# Fitting a minibinder to rat peptidoglycan recognition protein 1

A leucine on a surface loop of rat peptidoglycan recognition protein 1 offers a hydrophobic foothold in a largely polar site. A 65-residue minibinder is modelled across that site.

Target sequence: CCFVVPRSEWKALPSECSKGLKKPVRYVVISHTAGSFCSSPDSCEQQARNVQLYQMKQLGWCDVAYNFLIGEDGHVYEGRGWTIKGDHTGPIWNPMSIGITFMGDYSHRVPAKRALRAALNLLKCGVSEGFLRSNYEVKGHRDVQSTLSPGDQLYEIIQSWDHYRE

Starting binder sequence: QSKYRFKNRAEREEWLAHAREVVEEARRIKREGNLRSVRLRRRFQVGGQEVEIEVELDGEFLRIP

A model of the two together, with the target as the first chain:
């Protein structure tokens, strides 16, 4: 339905995660990494690897925390994918949601239009393929956890999305 | 982490305002000291309840536990 850059293309380390999600998933949580931006395939592949390495080696996660990552290059990068539980929003929300992070710090910057469209297209594909409920709900990370994520500018935008629910 | 349960939107917005201040301070300390990492804790009153906000910067990575 929509193209996702597979783990092999960004040279992800092997996942060690085993806990699954029960489809169709009801919630989507939008976050940002609060780190470096990437605006090309090469740099976004590197950034996805950097995030995964930090989270696995320094934080001890079984894989990159998110189900999907989005770069300013307008591509969606496969994290844990549609079927594996993330580690993005704590023990209540992780088993009930798909975590999508934008790679960058969106406190003072608006995401590129291509990145926003990539996120929305990914969600449409999730519904079409039965991974998300047709009436899924989008939450900002700060709606469900004490965090500044997804940054003020991205947060303002996602509040305008049809599926957004505080 | 969702350690503190806020009663309403106003309390959450108050927490967010404090969190922005702590992040900004941590970024300034890291930049001015040319540090690889910074861990900064500050305490605030939010809705009559004392909360602690801890920010960790490690390279480019930011955490608010």
């Amino acid at each position: 339905c929509c193209f996702v850059v597979p783990r092999s293309e960004w040279k992800a380390l092997p996942s060690e995660c085993s806990k699954g999600l029960k489809k169709p998933v009801r919630y989507v949580v939008i976050s940002h990494t609060a780190g470096s931006f990437c605006s090309s395939p090469d740099s976004c592949e590197q950034q996805a690897r950097n995030v995964q390495l930090y989270q696995m080696k320094q934080l001890g996660w079984c894989d990159v925390a998110y189900n999907f990552l989005i770069g300013e290059d307008g591509h969606v990068y496969e994290g844990r994918g549609w079927t594996i539980k993330g580690d993005h929003t704590g023990p209540i929300w992780n088993p009930m949601s798909i975590g999508i992070t934008f790679m960058g710090d969106y406190s003072h910057r608006v995401p590129a239009k291509r990145a926003l469209r990539a996120a929305l297209n990914l969600l449409k594909c999730g519904v079409s393929e039965g991974f998300l409920r047709s009436n899924y709900e989008v939450k900002g990370h700060r709606d469900v956890q004490s965090t500044l994520s997804p940054g003020d500018q991205l947060y303002e935008i996602i509040q305008s999305w049809d599926h957004y629910r505080e | 982490q969702s350690k503190y349960r806020f009663k309403n939107r106003a309390e959450r917005e108050e927490w967010l305002a404090h969190a922005r201040e702590v992040v900004e301070e941590a970024r300034r300390i890291k930049r001015e000291g040319n540090l690889r990492s910074v861990r900064l804790r500050r305490r605030f009153q939010v809705g009559g309840q004392e909360v602690e906000i801890e920010v960790e910067l490690d390279g480019e990575f930011l955490r608010i536990p």

Every structure and binding effect here is a computed prediction, and none is an experimental finding. Each candidate is made from the reference, the best design so far, and is compared with it. All mutations are in the binder.

## The polar patch and the binder's helix

What does E60Q do, given that Glu60, in a binder loop, hydrogen-bonds to target Gln47 and to the side chain and backbone of target Ser36?

Result: The candidate is predicted to bind more weakly and is set aside. Gln60 keeps only the bond to the Ser36 side chain, and several contacts shift elsewhere. The thinner hydrogen bonding in this pose may account for the loss.

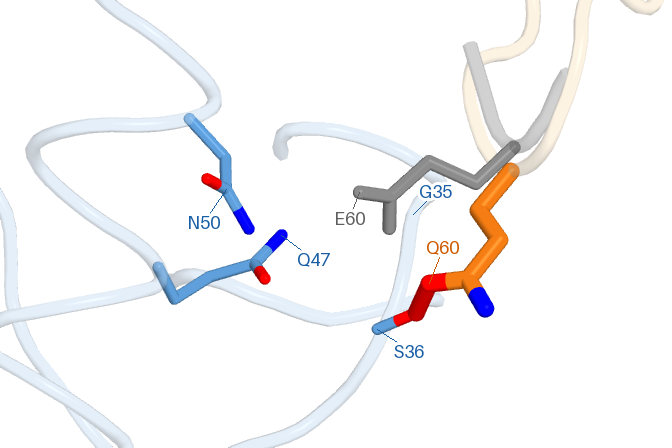
E60Q beside target Ser36 and Gln47, with the old side chain gray, the new one orange and target residues blue. The close-ups each come from a single predicted structure, whose polar contacts are dashed; the text counts only contacts that most of the models share.

On the binder's helix, Arg20 rests against target Leu148 and forms a salt bridge with Asp152, though it lies near the like-charged Arg142. How does R20F fare?

Result: Predicted binding is far weaker, so Arg20 stays. The binder has no reliable placement, leaving no new contacts to interpret. Phenylalanine cannot replace the salt bridge, which plausibly matters more than relief from the nearby positive charge.

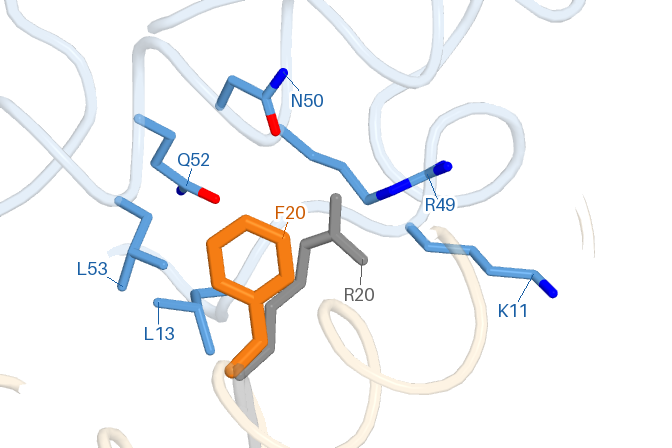
R20F, with the old binder laid onto the new pose, near target Lys11, Leu13, Arg49 and Leu53.

## The target's helix and the loop around Ser146

Asp58, on the binder's second strand, lies against Tyr54 on a target helix. What follows from D58H?

Result: This candidate is predicted to bind more tightly and becomes the reference. His58 meets the same tyrosine, and its ring probably suits an aromatic neighbour better than a small, charged carboxylate does.

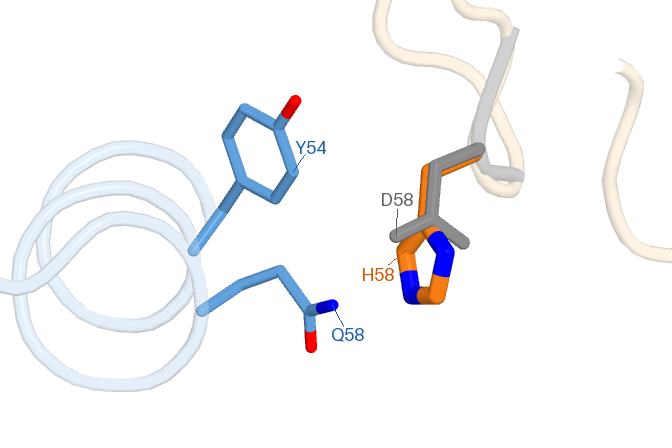
D58H beside target Tyr54 and Gln58.

How does W15Q affect the binder's helix, where Trp15 covers target Ser146 and Thr147?

Result: The mutant is expected to bind far more weakly, and Trp15 is kept. No dependable pose emerges. Although serine and threonine are polar, this stretch of loop seems to need a broad packing surface that glutamine lacks.

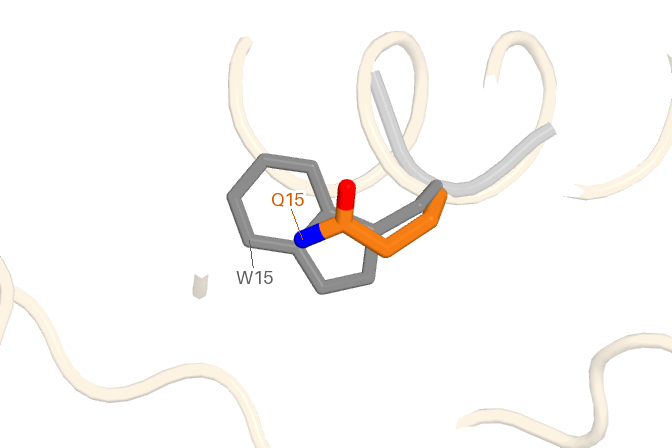
W15Q, with the old binder laid onto the new pose and no target residue close enough to draw.

Binder Lys3 has no lasting target contact, while Ile64 on the third strand only grazes target Ser146 and Leu148. What about K3R+I64V?

Result: The pair is predicted to bind more weakly and is dropped. Neither new residue holds a contact, and binder His58 leaves target Tyr54, although binder Ser2 gains contact with target Ser146. A shorter side chain at 64 could let the binder shift, but the two mutations cannot be separated.

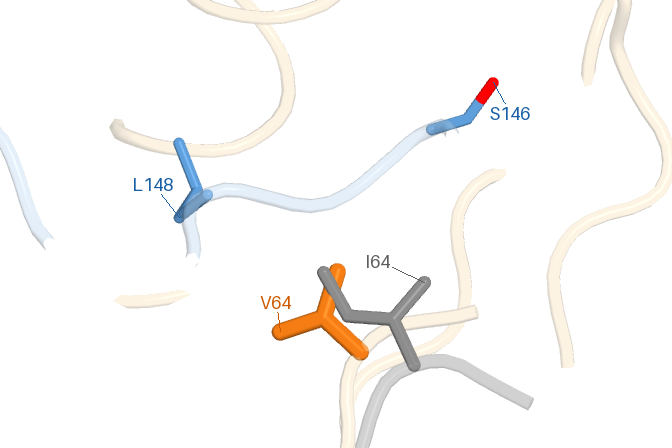
I64V near target Ser146 and Leu148.

## The polar patch and the binder's N-terminal loop

What happens with E60Q+F61V? Binder Glu60 bonds to target Ser36 and Gln47, and its neighbour Phe61 nestles against target Asn50, Val51 and Tyr54.

Result: Modelled binding is far weaker, and the reference stands. The pose becomes uncertain. Valine probably covers too little of the target helix, though its effect is mixed with that of E60Q.

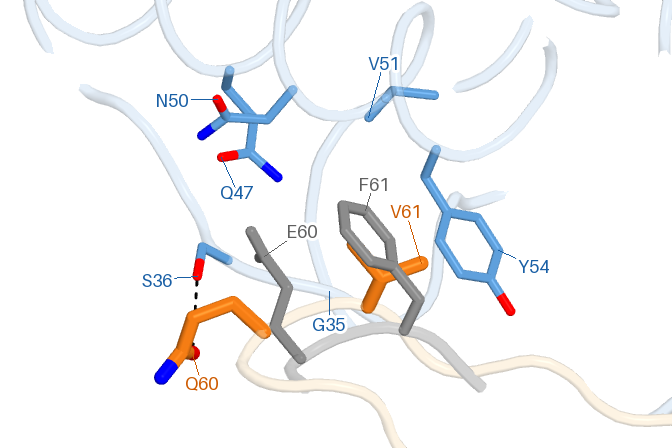
E60Q+F61V among target Ser36, Gln47, Asn50, Val51 and Tyr54.

Phe6, in the binder's N-terminal loop, just brushes target Ser146. How does F6Y+E60Q fare, changing both this ring and the glutamate bonded to target Ser36 and Gln47?

Result: The candidate is predicted to bind far more tightly, and both mutations enter the reference. Tyr6 settles against Ser146 and hydrogen-bonds to the backbone of target Gln145, while Gln60 now retains the glutamate's hydrogen bonds. Since E60Q alone is unfavorable in the starting design, the added hydroxyl is a likely contributor, but F6Y is never tested alone.

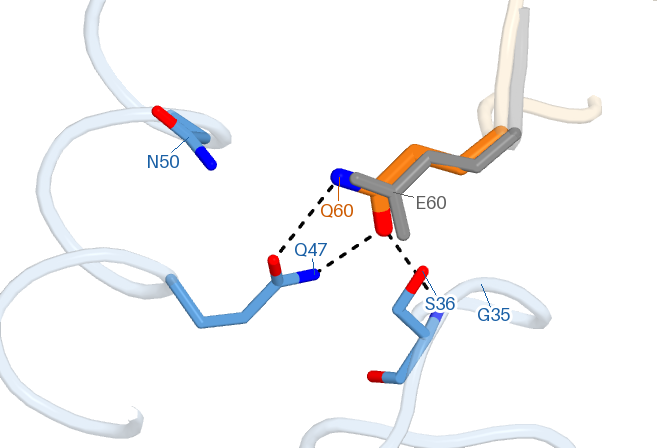
E60Q with target Gly35, Ser36, Gln47 and Asn50.

## The margins of the interface

Do F44V+L57V matter, when Phe44 and Leu57, on the binder's first and second strands, have no regular contact with the target?

Result: Predicted binding is about the same, and neither mutation is adopted. The valines also stay clear of the target, which may explain their small effect despite some shifting contacts elsewhere.

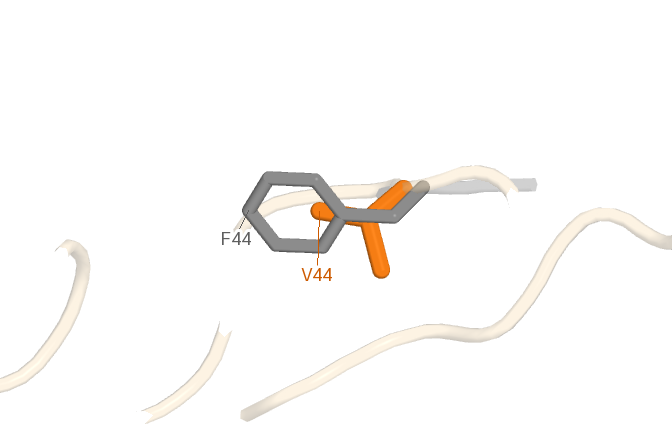
F44V, with no target residue near enough to show.

Binder Arg5 skims target Ile92 and Ser146, and the terminal Pro65 makes no consistent contact. What comes of R5E+P65F?

Result: This candidate is predicted to bind slightly more tightly and takes over as the reference. Glu5 only grazes Ser146, and Phe65 finds no lasting partner, so their own contacts do not explain the gain. It may be indirect, as binder Leu62 and Ile64 now rest on target Ala34 and Leu148, respectively.

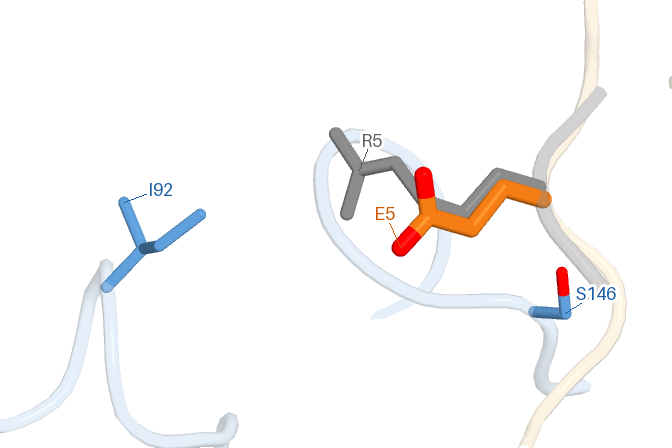
R5E near target Ile92 and Ser146.

## Aromatic residues facing Ser146 and Tyr54

What is the effect of Y4H+H58M, where binder Tyr4 bonds through its backbone to target Ser146 and binder His58 leans on target Tyr54?

Result: Weaker binding is predicted, so the pair is discarded. His4 preserves the backbone bond, while Met58 lies against target Gln58 instead of Tyr54. Losing the ring-to-ring contact is one possible cause, though Y4H may contribute.

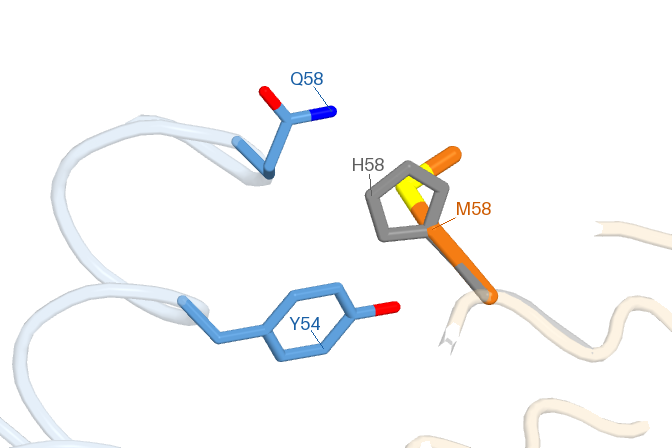
H58M beside target Tyr54 and Gln58.

Binder Tyr6 sits against target Ser146, and binder His58 against target Tyr54. How does Y6R+H58F compare with the reference?

Result: It is predicted to bind far more weakly and is not kept. Phe58 reaches both Tyr54 and Gln58 of the target, but Arg6 makes no stable contact, and binder Tyr4 loses its backbone bond. That points tentatively to the N-terminal loop as the source of the loss.

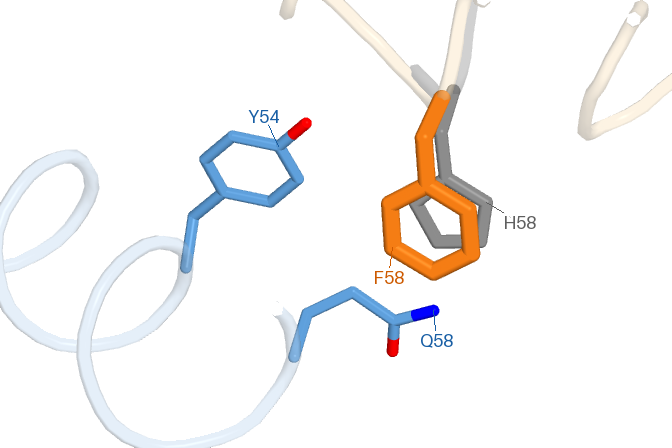
H58F with target Tyr54 and Gln58.

What if Y6F+Q60E restores two starting residues, replacing the tyrosine on target Ser146 and the glutamine bonded to target Ser36 and Gln47?

Result: Computed binding is far weaker, leaving the reference unchanged. Glu60 makes the same hydrogen bonds, whereas Phe6 loses touch with the target and binder Tyr4 again gives up its bond. The tyrosine hydroxyl may help seat the loop, though a cost from the charge at 60 cannot be excluded.

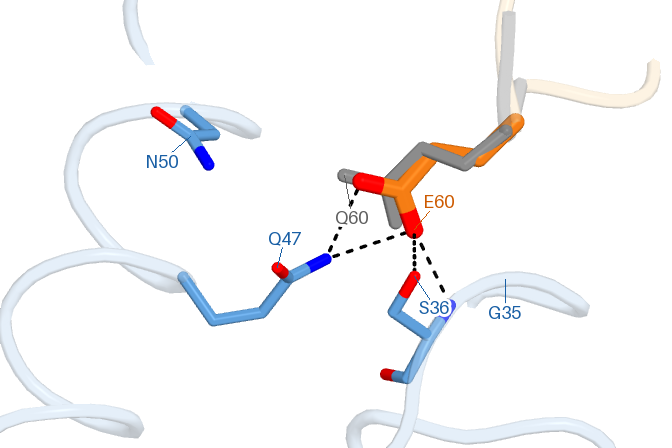
Q60E beside target Gly35, Ser36 and Gln47.

Binder Tyr4 offers its backbone to target Ser146, while binder Trp15 spans that serine and Thr147. Where does Y4R+W15F lead?

Result: The candidate is expected to bind far more weakly and is rejected. Its position on the target is unresolved. Together with W15Q, this suggests a need for tryptophan's large ring system, although Y4R may share responsibility.

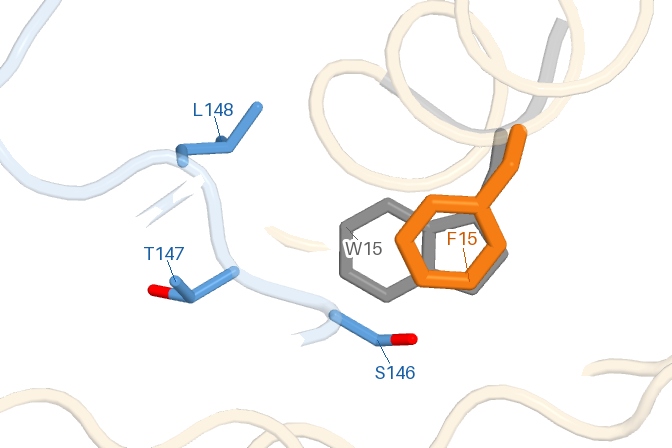
W15F near target Ser146, Thr147 and Leu148.

## The binder's loops

How does Y6N+Q60D fare, shortening both Tyr6, which lies on target Ser146, and Gln60, which bonds to target Ser36 and Gln47?

Result: Far weaker binding is predicted, and neither mutation is carried forward. Asp60 maintains the hydrogen bonds, but Asn6 has no persistent contact. Binder Tyr4 loses its bond to Ser146, even as binder Lys7 gains one. Polarity alone seems insufficient at position 6, though the acid at 60 again complicates the reading.

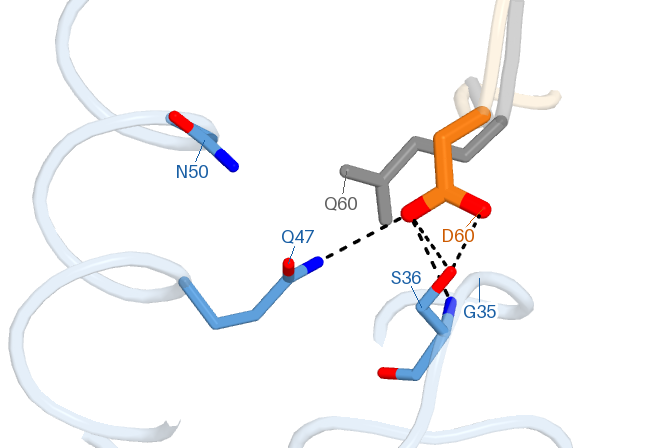
Q60D with target Gly35, Ser36 and Gln47.

Arg36 sits in a binder loop without a steady partner on the target. What does R36T do?

Result: Predicted binding is essentially unchanged, and the reference keeps Arg36. Thr36 likewise stays off the target. Elsewhere, binder Tyr6 gains contacts with target Gln145 while binder His58 leaves target Tyr54, changes that may offset each other.

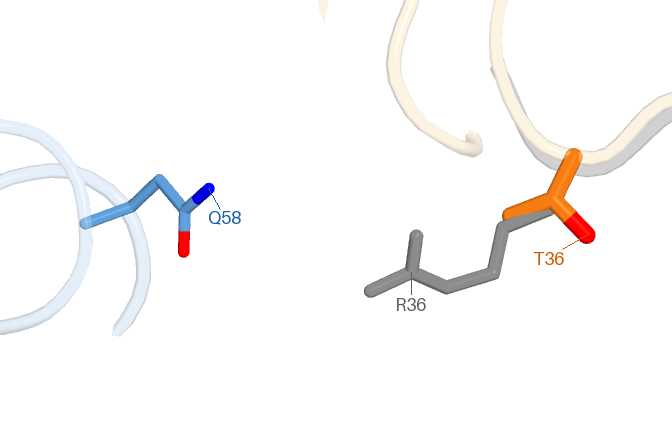
R36T with target Gln58.

## What the target wants from a binder

The best design overall carries R5E+F6Y+D58H+E60Q+P65F. It is predicted to bind far more tightly than the starting binder, with a confidently modelled interface.

Final binder sequence: QSKYEYKNRAEREEWLAHAREVVEEARRIKREGNLRSVRLRRRFQVGGQEVEIEVELHGQFLRIF

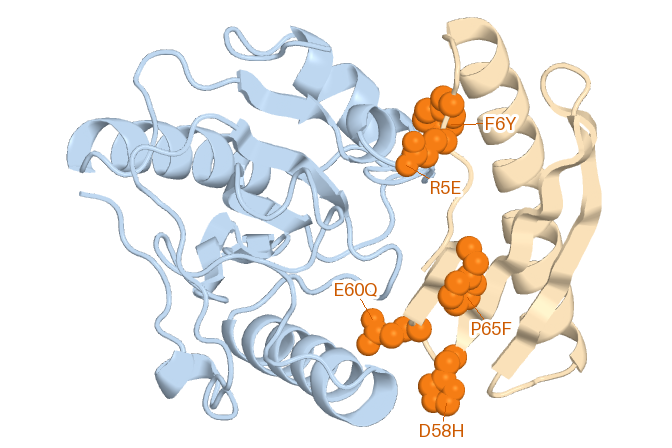
The whole final complex, with the target pale blue, the binder pale orange and side chains that differ from the start as orange spheres.

Along the target loop from Gln145 to Leu148, the predictions favor large aromatic side chains: tyrosine at binder position 6 and tryptophan at 15, alongside a backbone hydrogen bond from position 4. Every replacement of Tyr6 accompanies much weaker predicted binding, although each comes with a second mutation. Binder Leu16, Ala19, Val23 and Ile64 give target Leu148 a hydrophobic surround.

The target's acidic residues pair with binder arginines: Arg20 with Asp152, Arg12 with Asp143 and Glu166, and Arg27 with Asp105. Of these, only Arg20 is tested by mutation.

At target Tyr54, the models favor rings, with histidine at binder position 58 and phenylalanine at 61. Position 60 suits a polar side chain that reaches target Ser36 and Gln47, with glutamine favored only in the company of Tyr6. The predictions argue against shrinking the aromatic residues at 6, 15 and 61, or trading the Arg20 salt bridge for hydrophobic bulk.